Nanobody variants against a gammaproteobacterial polyketide cyclase

The target is a polyketide cyclase from Gammaproteobacteria, possibly a single domain of it: MEFNEKIVIKALPENIYPFYSQVSEWKNWDPDVVYSSIEGDFTQGATGTLKPQKGPEAKIVFTEVTHNKSFTTITKLPFCTITFVHLLEQVGADTEVTHAVNFTGFLSPLFGQLIGKQIKRTLPNTMQGLKKAVEMYNDEQAA

The starting nanobody (VHH), numbered sequentially along its chain: DVQLQASGGGSVQAGGSLRLSCVASQNLSDFKVLGWYRQVPGSQRERVALIYFKLTSYAGSVEGRFTISRDNAKNSIYLQMNNLKPEDSAVYYCRARDDDGYWGQGTQVTVSS

Here is the predicted structure of the unmutated complex.
């Protein structure tokens, strides 16, 4: 099971990336996050936690972090891995942001039904939350 | 209805310091953006400093001299202004924004050479 959402944000990637790298602040723009944390720096190999609105607290591992461009996390479940990809692609003065979710492993059909439907339902709200927060902060900076 | 009460302005000589305060009528956690702007007569209001949770930004002309901070327990936003210059003379306005934006009344800062 895999799906994604894309949105255009009126900001450069360097103005969006701080909203990703401040992991403890994700709850302030992502309506699906109750709390989140990272141990150490926002770099490849870091570990963290995330509590969604629905479902248990999950451990997350940062498998890829590219400054001002992207980061990827995984959550491992019994015989299933959930991969979350976040991409920032500059388009002129704007950025096309992609959040992609992929379920892999023997039990991915089961966890796709149990968890994936909820993530797919809330992902558009996550995208709108990021857009609103970034554009609000950027507008205040330009004044 | 949100109210912001700014205070702490005054007259100082160049090189002096002032601390501006702004008290909000509700919890600061209700706002996404907090900040200070300033305006000289005949000009547009300009950004001085902003807070968005842990993100802060400053106008280039004040960076290193001014510090924005917040005290959630007192519902207050502060601007510590050090090494003041005559060009810092303006009316200073505090700002808070959730979906709607709110302004304080303003407090005059006058820096003489």

All structures and binding outcomes here are computed predictions, and none has been tested by experiment.

Variant 1. The nanobody substitutions S57T/R97K are predicted to diminish binding relative to the starting design. In CDR3, R97 lies against the target's M136 and E140 and forms a salt bridge with E140, while S57 in CDR2 only grazes the target's Y137 and Q141. Lysine keeps the positive charge but lacks the flat guanidinium group that lets arginine pack and pair with a carboxylate at once. That may be the cost, but the variant has no reliably modelled pose, and threonine could share the blame.

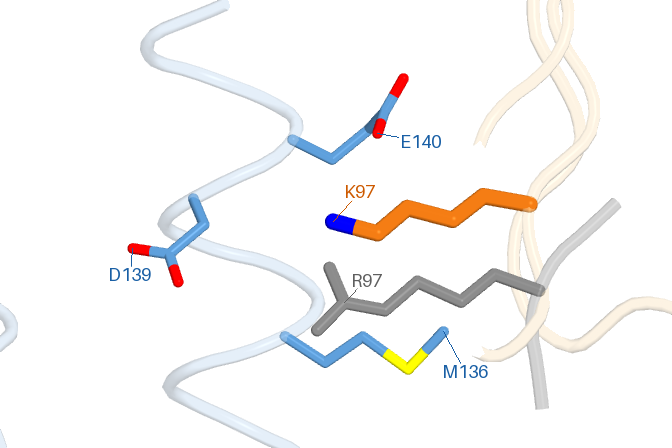
R97K near target M136, D139 and E140, with the old side chain in gray, the new one in orange and target residues in blue. Dashes in these pictures mark polar contacts in a single prediction; the description keeps to bonds found in a majority of the models.

Variant 2. With S57Q/R97E, predicted binding is much weaker than for the starting design. No dependable pose emerges, so the new contacts are unknown. Glutamate at 97 would replace the salt bridge to target E140 with a meeting of negative charges, a plausible reason for a larger loss than with lysine. The longer side chain at 57 may also contribute.

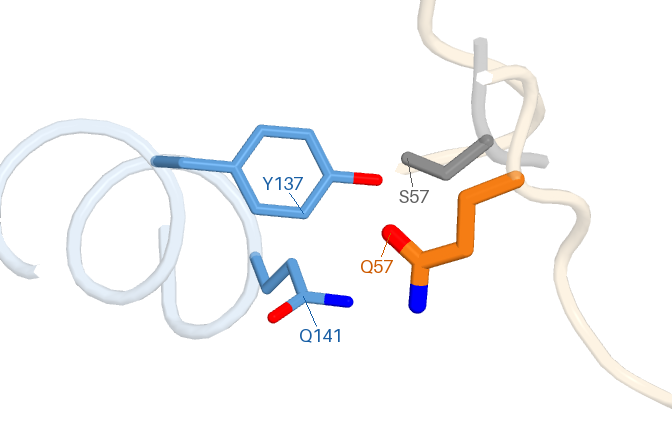
S57Q beside target Y137 and Q141.

Variant 3. S57N alone is predicted to be neutral. Where serine makes only glancing contact, asparagine rests against target Q141 and hydrogen-bonds to it. An amide suits a glutamine partner, since each can donate and accept hydrogen bonds, but the added contact brings no clear advantage here. The starting design remains the best design so far.

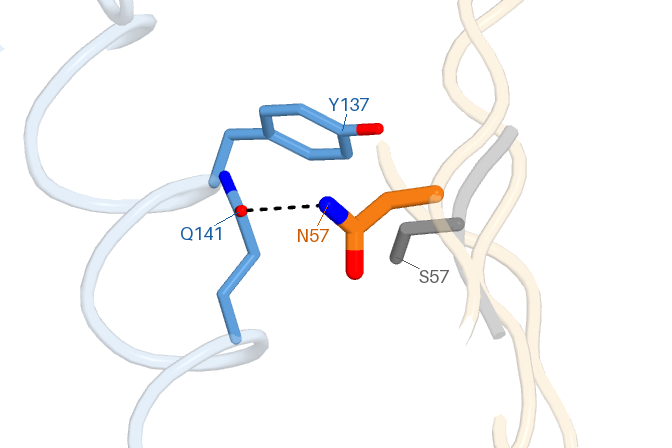
S57N with target Y137 and Q141.

Variant 4. Y52I/K54Q, both in CDR2, is expected to reduce affinity sharply. The nanobody's Y52 sits against target F19 and Y137, and its K54 hydrogen-bonds to target S24 while lying along E25 and forming a salt bridge with it. Isoleucine shortens the reach toward the aromatic pair, and glutamine removes the charge that complements E25. The variant cannot be placed with confidence, but weakening a hydrophobic and an electrostatic anchor together could account for the size of the drop.

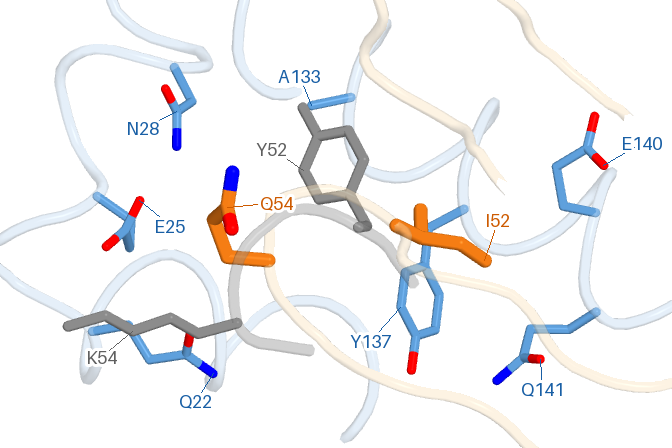
Y52I/K54Q among target Q22, E25, N28, A133, Y137, E140 and Q141.

Variant 5. Y52H/L55I is predicted to destabilize the complex. The nanobody's L55 nestles among target P18, F19, Q22 and Y137, sharing the aromatic residues with Y52. Histidine is smaller and more polar than tyrosine, and isoleucine branches closer to the backbone than leucine. Either could spoil the fit to this largely hydrophobic patch, though the pose is too uncertain to show how.

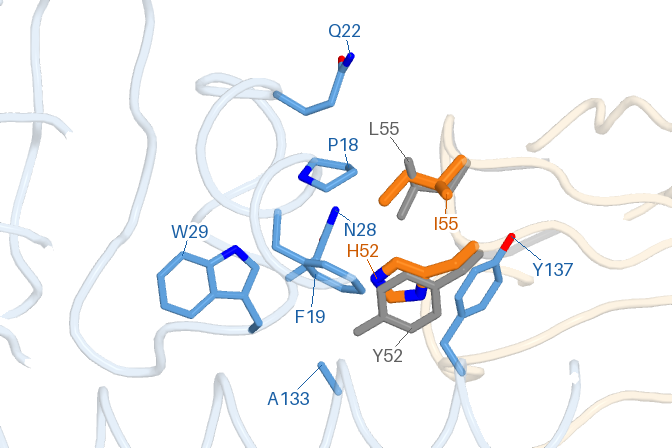
Y52H/L55I with target P18, F19, Q22, N28, W29, A133 and Y137.

Variant 6. V33R/T56G is predicted to be strongly deleterious. V33 in CDR1 lies against target M136 and E140, whereas T56 in CDR2 merely brushes target Y137. Arginine might seem a natural partner for E140, but the nanobody's R95 and R97 already pair with it, and a long, charged side chain may not fit where valine sits. Glycine could also loosen CDR2. Without a trustworthy pose, both explanations remain conjecture.

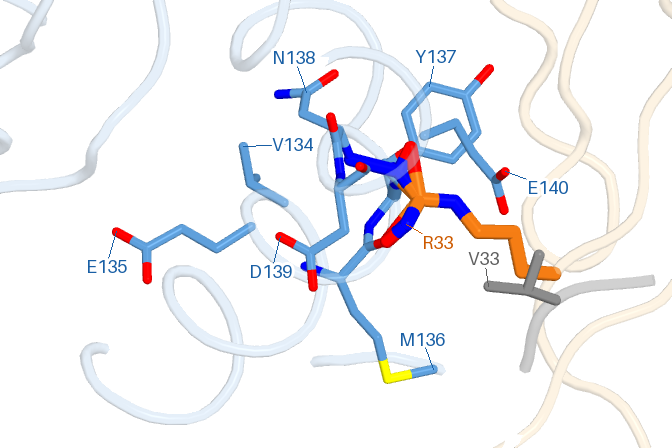
V33R against the target stretch from V134 to E140.

Variant 7. For K54Q/S57T, predicted binding is weaker than for the starting design, and the pose is again unresolved. Glutamine could still hydrogen-bond to target S24 but cannot form a salt bridge with E25. Both variants carrying K54Q lose ground, which suggests that the charge matters. However, S57T also appears in the unfavorable variant 1, so neither substitution is singled out.

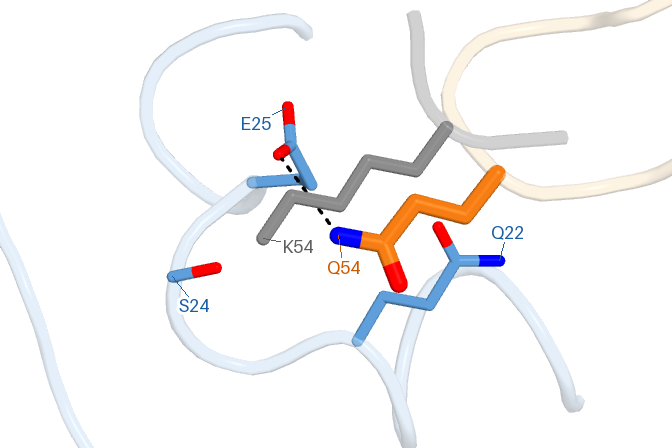
K54Q facing target Q22, S24 and E25.

Variant 8. Y52I by itself is predicted to diminish binding. Although the model settles on no firm pose, the loss can be assigned to this substitution. Hydrophobicity alone is evidently insufficient, and a short, β-branched side chain may fail to reach target F19 and Y137 as tyrosine does. The drop is smaller than in variant 4, implying that K54Q adds a cost of its own there.

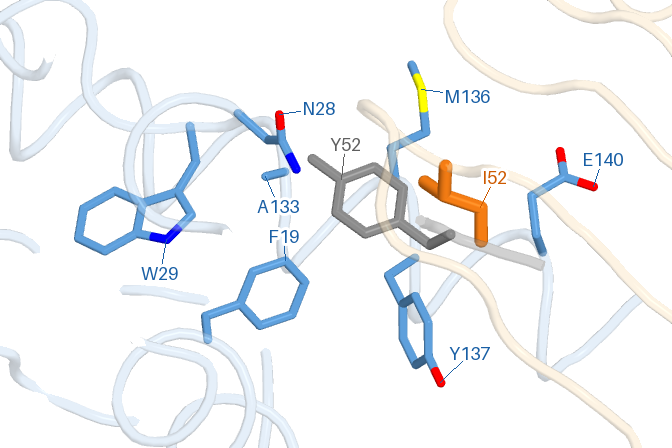
Y52I with target F19, N28, W29, A133, M136, Y137 and E140.

Variant 9. R95N in CDR3 is expected to reduce affinity greatly. The arginine forms a salt bridge with target E140, which the short, neutral asparagine cannot reproduce. The variant yields no convincing pose even though R97 is still present. This suggests that R95 is a central anchor and that the neighboring arginine cannot stand in for it.

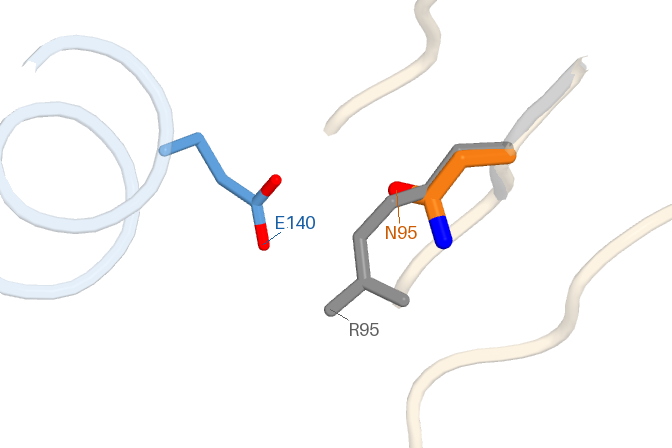
R95N near target E140, with the variant laid onto the earlier design's pose.

Variant 10. Y52D/S57Y is predicted to destabilize the complex severely. Aspartate puts a short, charged group where tyrosine meets target F19 and Y137, and burying a carboxylate against such a surface is usually costly. Tyrosine at 57 adds considerable bulk near target Y137 and Q141. The binding geometry is uncertain, and the two effects cannot be separated.

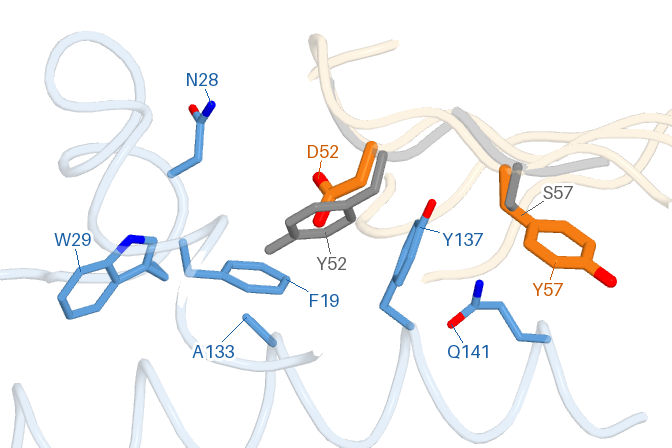
Y52D/S57Y among target F19, N28, W29, A133, Y137 and Q141.

Variant 11. V33I/L50F is predicted to boost binding over the starting design. I33 keeps valine's contacts with target M136 and E140, and F50 in CDR2 keeps leucine's with target Y137, E140 and Q141. Since the partners are unchanged, the likely explanation is that slightly larger hydrophobic side chains fill the same space more completely, though their separate shares are unknown. The gain comes despite the loss of a hydrogen bond from framework Y37 to the backbone of target E140. Both substitutions are carried forward in what is now the best design so far.

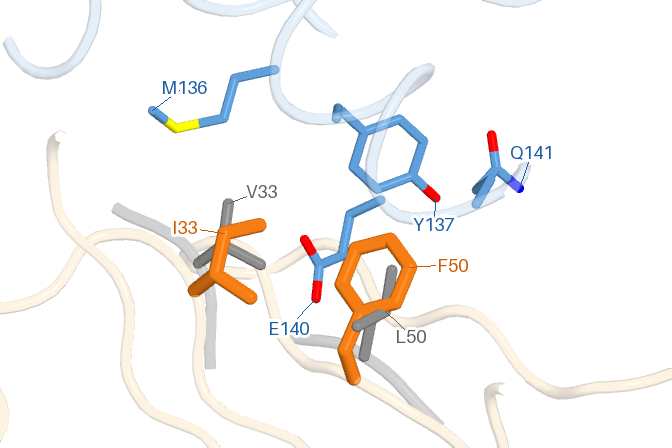
V33I/L50F against target M136, Y137, E140 and Q141.

Variant 12. Adding S57Q/R95T to variant 11 makes predicted binding much weaker. In variant 11, S57 touches target Q141 and hydrogen-bonds to it; glutamine instead hydrogen-bonds to target Y137 and lies against both residues. Meanwhile, R95 gives up its packing and its salt bridge with target E140, and threonine makes no lasting contact in their place. Since position 57 stays engaged and R95N alone is so damaging, the missing arginine is the more probable cause.

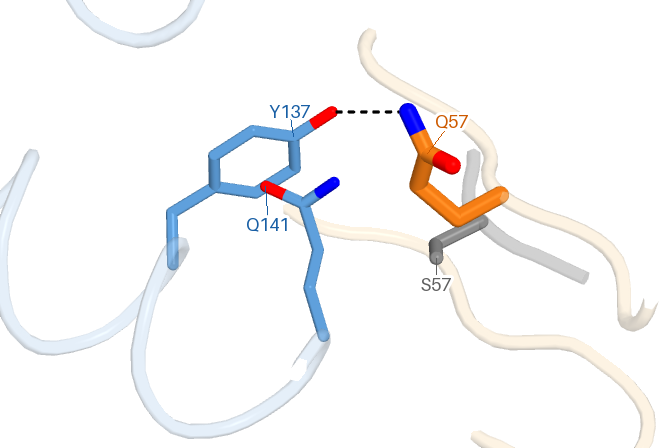
S57Q alongside target Y137 and Q141.

Variant 13. Y52M/F53Y is expected to enhance affinity relative to variant 11. There, Y52 contacts target F19, A133, M136 and Y137, and methionine retains all but F19. Long, unbranched and flexible, it may adapt to this surface in a way that isoleucine, histidine and aspartate cannot. At 53, phenylalanine touches only target N28, whereas tyrosine also reaches F19 and E25 and hydrogen-bonds to the N28 backbone. R95 loses its packing against target E140 but keeps the salt bridge. The broader contact at 53 could explain the gain, so methionine may be helpful or simply tolerated. The pair is kept, making this the best design so far.

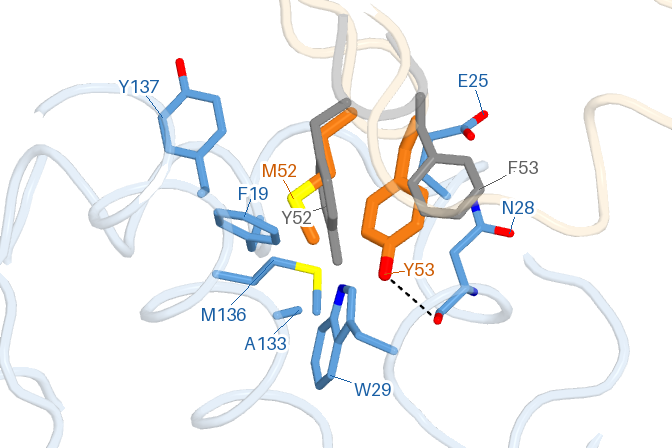
Y52M/F53Y with target F19, E25, N28, W29, A133, M136 and Y137.

Variant 14. S57N, made on variant 13, is predicted to be beneficial. Serine offers a hydrogen bond to target Q141, while asparagine hydrogen-bonds to both Y137 and Q141 and lies against both. R95 also regains its packing against target E140. The same substitution is neutral in variant 3, where it engages only Q141, so the intervening changes may position the amide to bridge the two residues. N57 joins the best design so far.

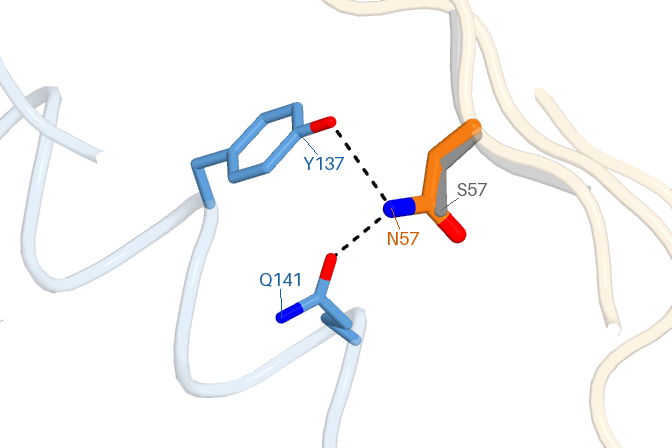
S57N next to target Y137 and Q141.

Variant 15. K32D/D100N is predicted to stabilize the complex relative to variant 14. K32 in CDR1 rests on target M136 but holds its positive charge close to target K132. Aspartate keeps the M136 contact and removes that repulsion, without forming a salt bridge of its own. Elsewhere, the nanobody's Y37 picks up contact with target A143, and R97 with M136. Position 100 in CDR3 has no persistent target contact before or after, so relief of the charge clash is the simplest reading, although an indirect effect of D100N is possible. Both are carried forward.

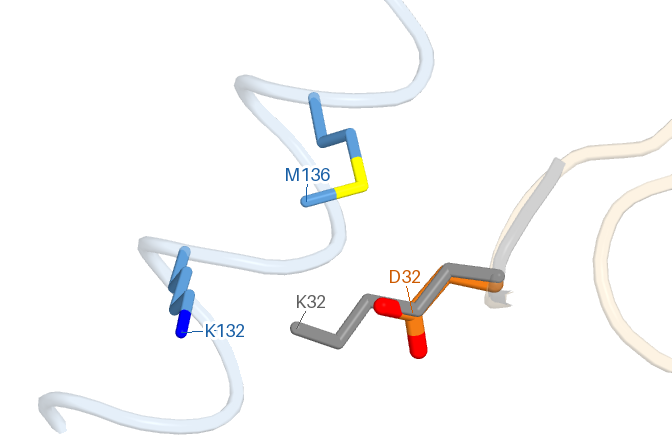
K32D near target K132 and M136.

Variant 16. D32I/R95Y is predicted to be deleterious compared with variant 15. Isoleucine preserves the contact with target M136, but tyrosine only skims target E140, losing arginine's salt bridge and packing. Other contacts also disappear: nanobody Y37 no longer hydrogen-bonds to the E140 backbone, Y53 leaves target E25, and D99 loses its salt bridge with target K132. As with the other replacements at 95, the lost charge pair is the likeliest cause, though D32I may contribute. Neither substitution is kept.

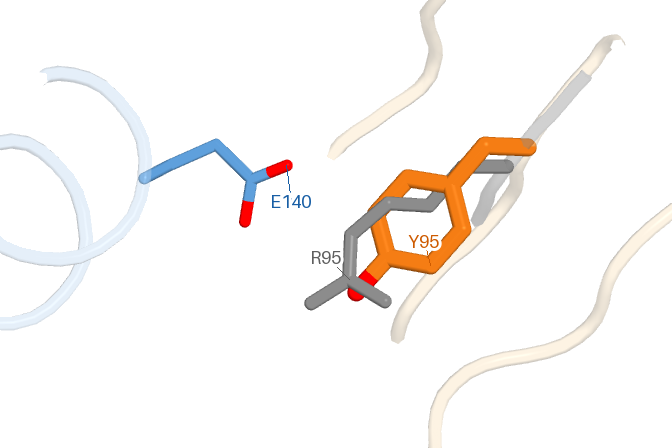
R95Y beside target E140.

The best design overall is variant 15, which carries K32D/V33I/L50F/Y52M/F53Y/S57N/D100N. Its interface is modelled with confidence, and its predicted binding is much stronger than that of the starting design.

Final sequence: DVQLQASGGGSVQAGGSLRLSCVASQNLSDFDILGWYRQVPGSQRERVAFIMYKLTNYAGSVEGRFTISRDNAKNSIYLQMNNLKPEDSAVYYCRARDDNGYWGQGTQVTVSS

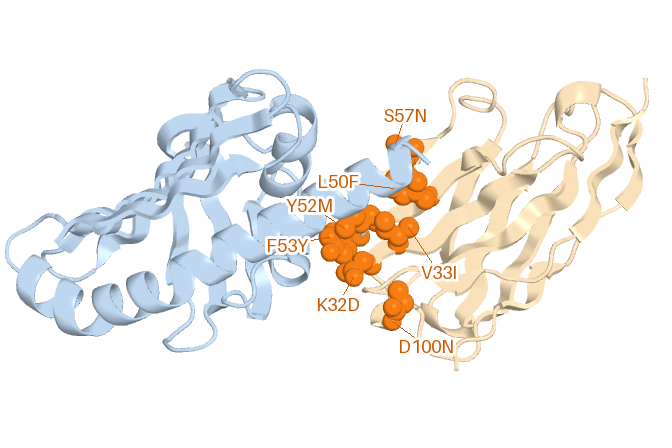
The whole final complex, with the target in pale blue, the nanobody in pale orange and the side chains that differ from the start as orange spheres.

The predictions favor a binder that matches the charges on this largely helical face of the target. Target E140 is the focus, forming salt bridges with nanobody R95 and R97 and hydrogen bonds with framework Y37. Arginine at 95 has the clearest support, and arginine at 97 is worth keeping, although it is only ever replaced together with position 57. Target S24 and E25 suit lysine at 54. Near target K132, the favored arrangement has aspartate at 99 for the salt bridge and aspartate in place of lysine at 32.

Between these charges, the predictions favor well-fitted hydrophobic side chains: I33 against target M136 and E140, F50 against Y137, E140 and Q141, and L55 against P18, F19, Q22 and Y137. In the final model, nanobody M52 spans target F19, A133, M136 and Y137, and Y53 covers F19, E25 and N28, though its backbone hydrogen bond from variant 13 is absent. Position 57 benefits from asparagine when it can bridge target Y137 and Q141, while framework R47 holds the Q141 backbone.

The predictions weigh most directly against asparagine at 95 and isoleucine at 52, each unfavorable on its own. On the less certain evidence of paired substitutions, they also disfavor other neutral residues at 95, lysine or glutamate at 97, histidine or aspartate at 52, arginine at 33, isoleucine at 55, loss of the charge at 54 and a positive charge beside target K132.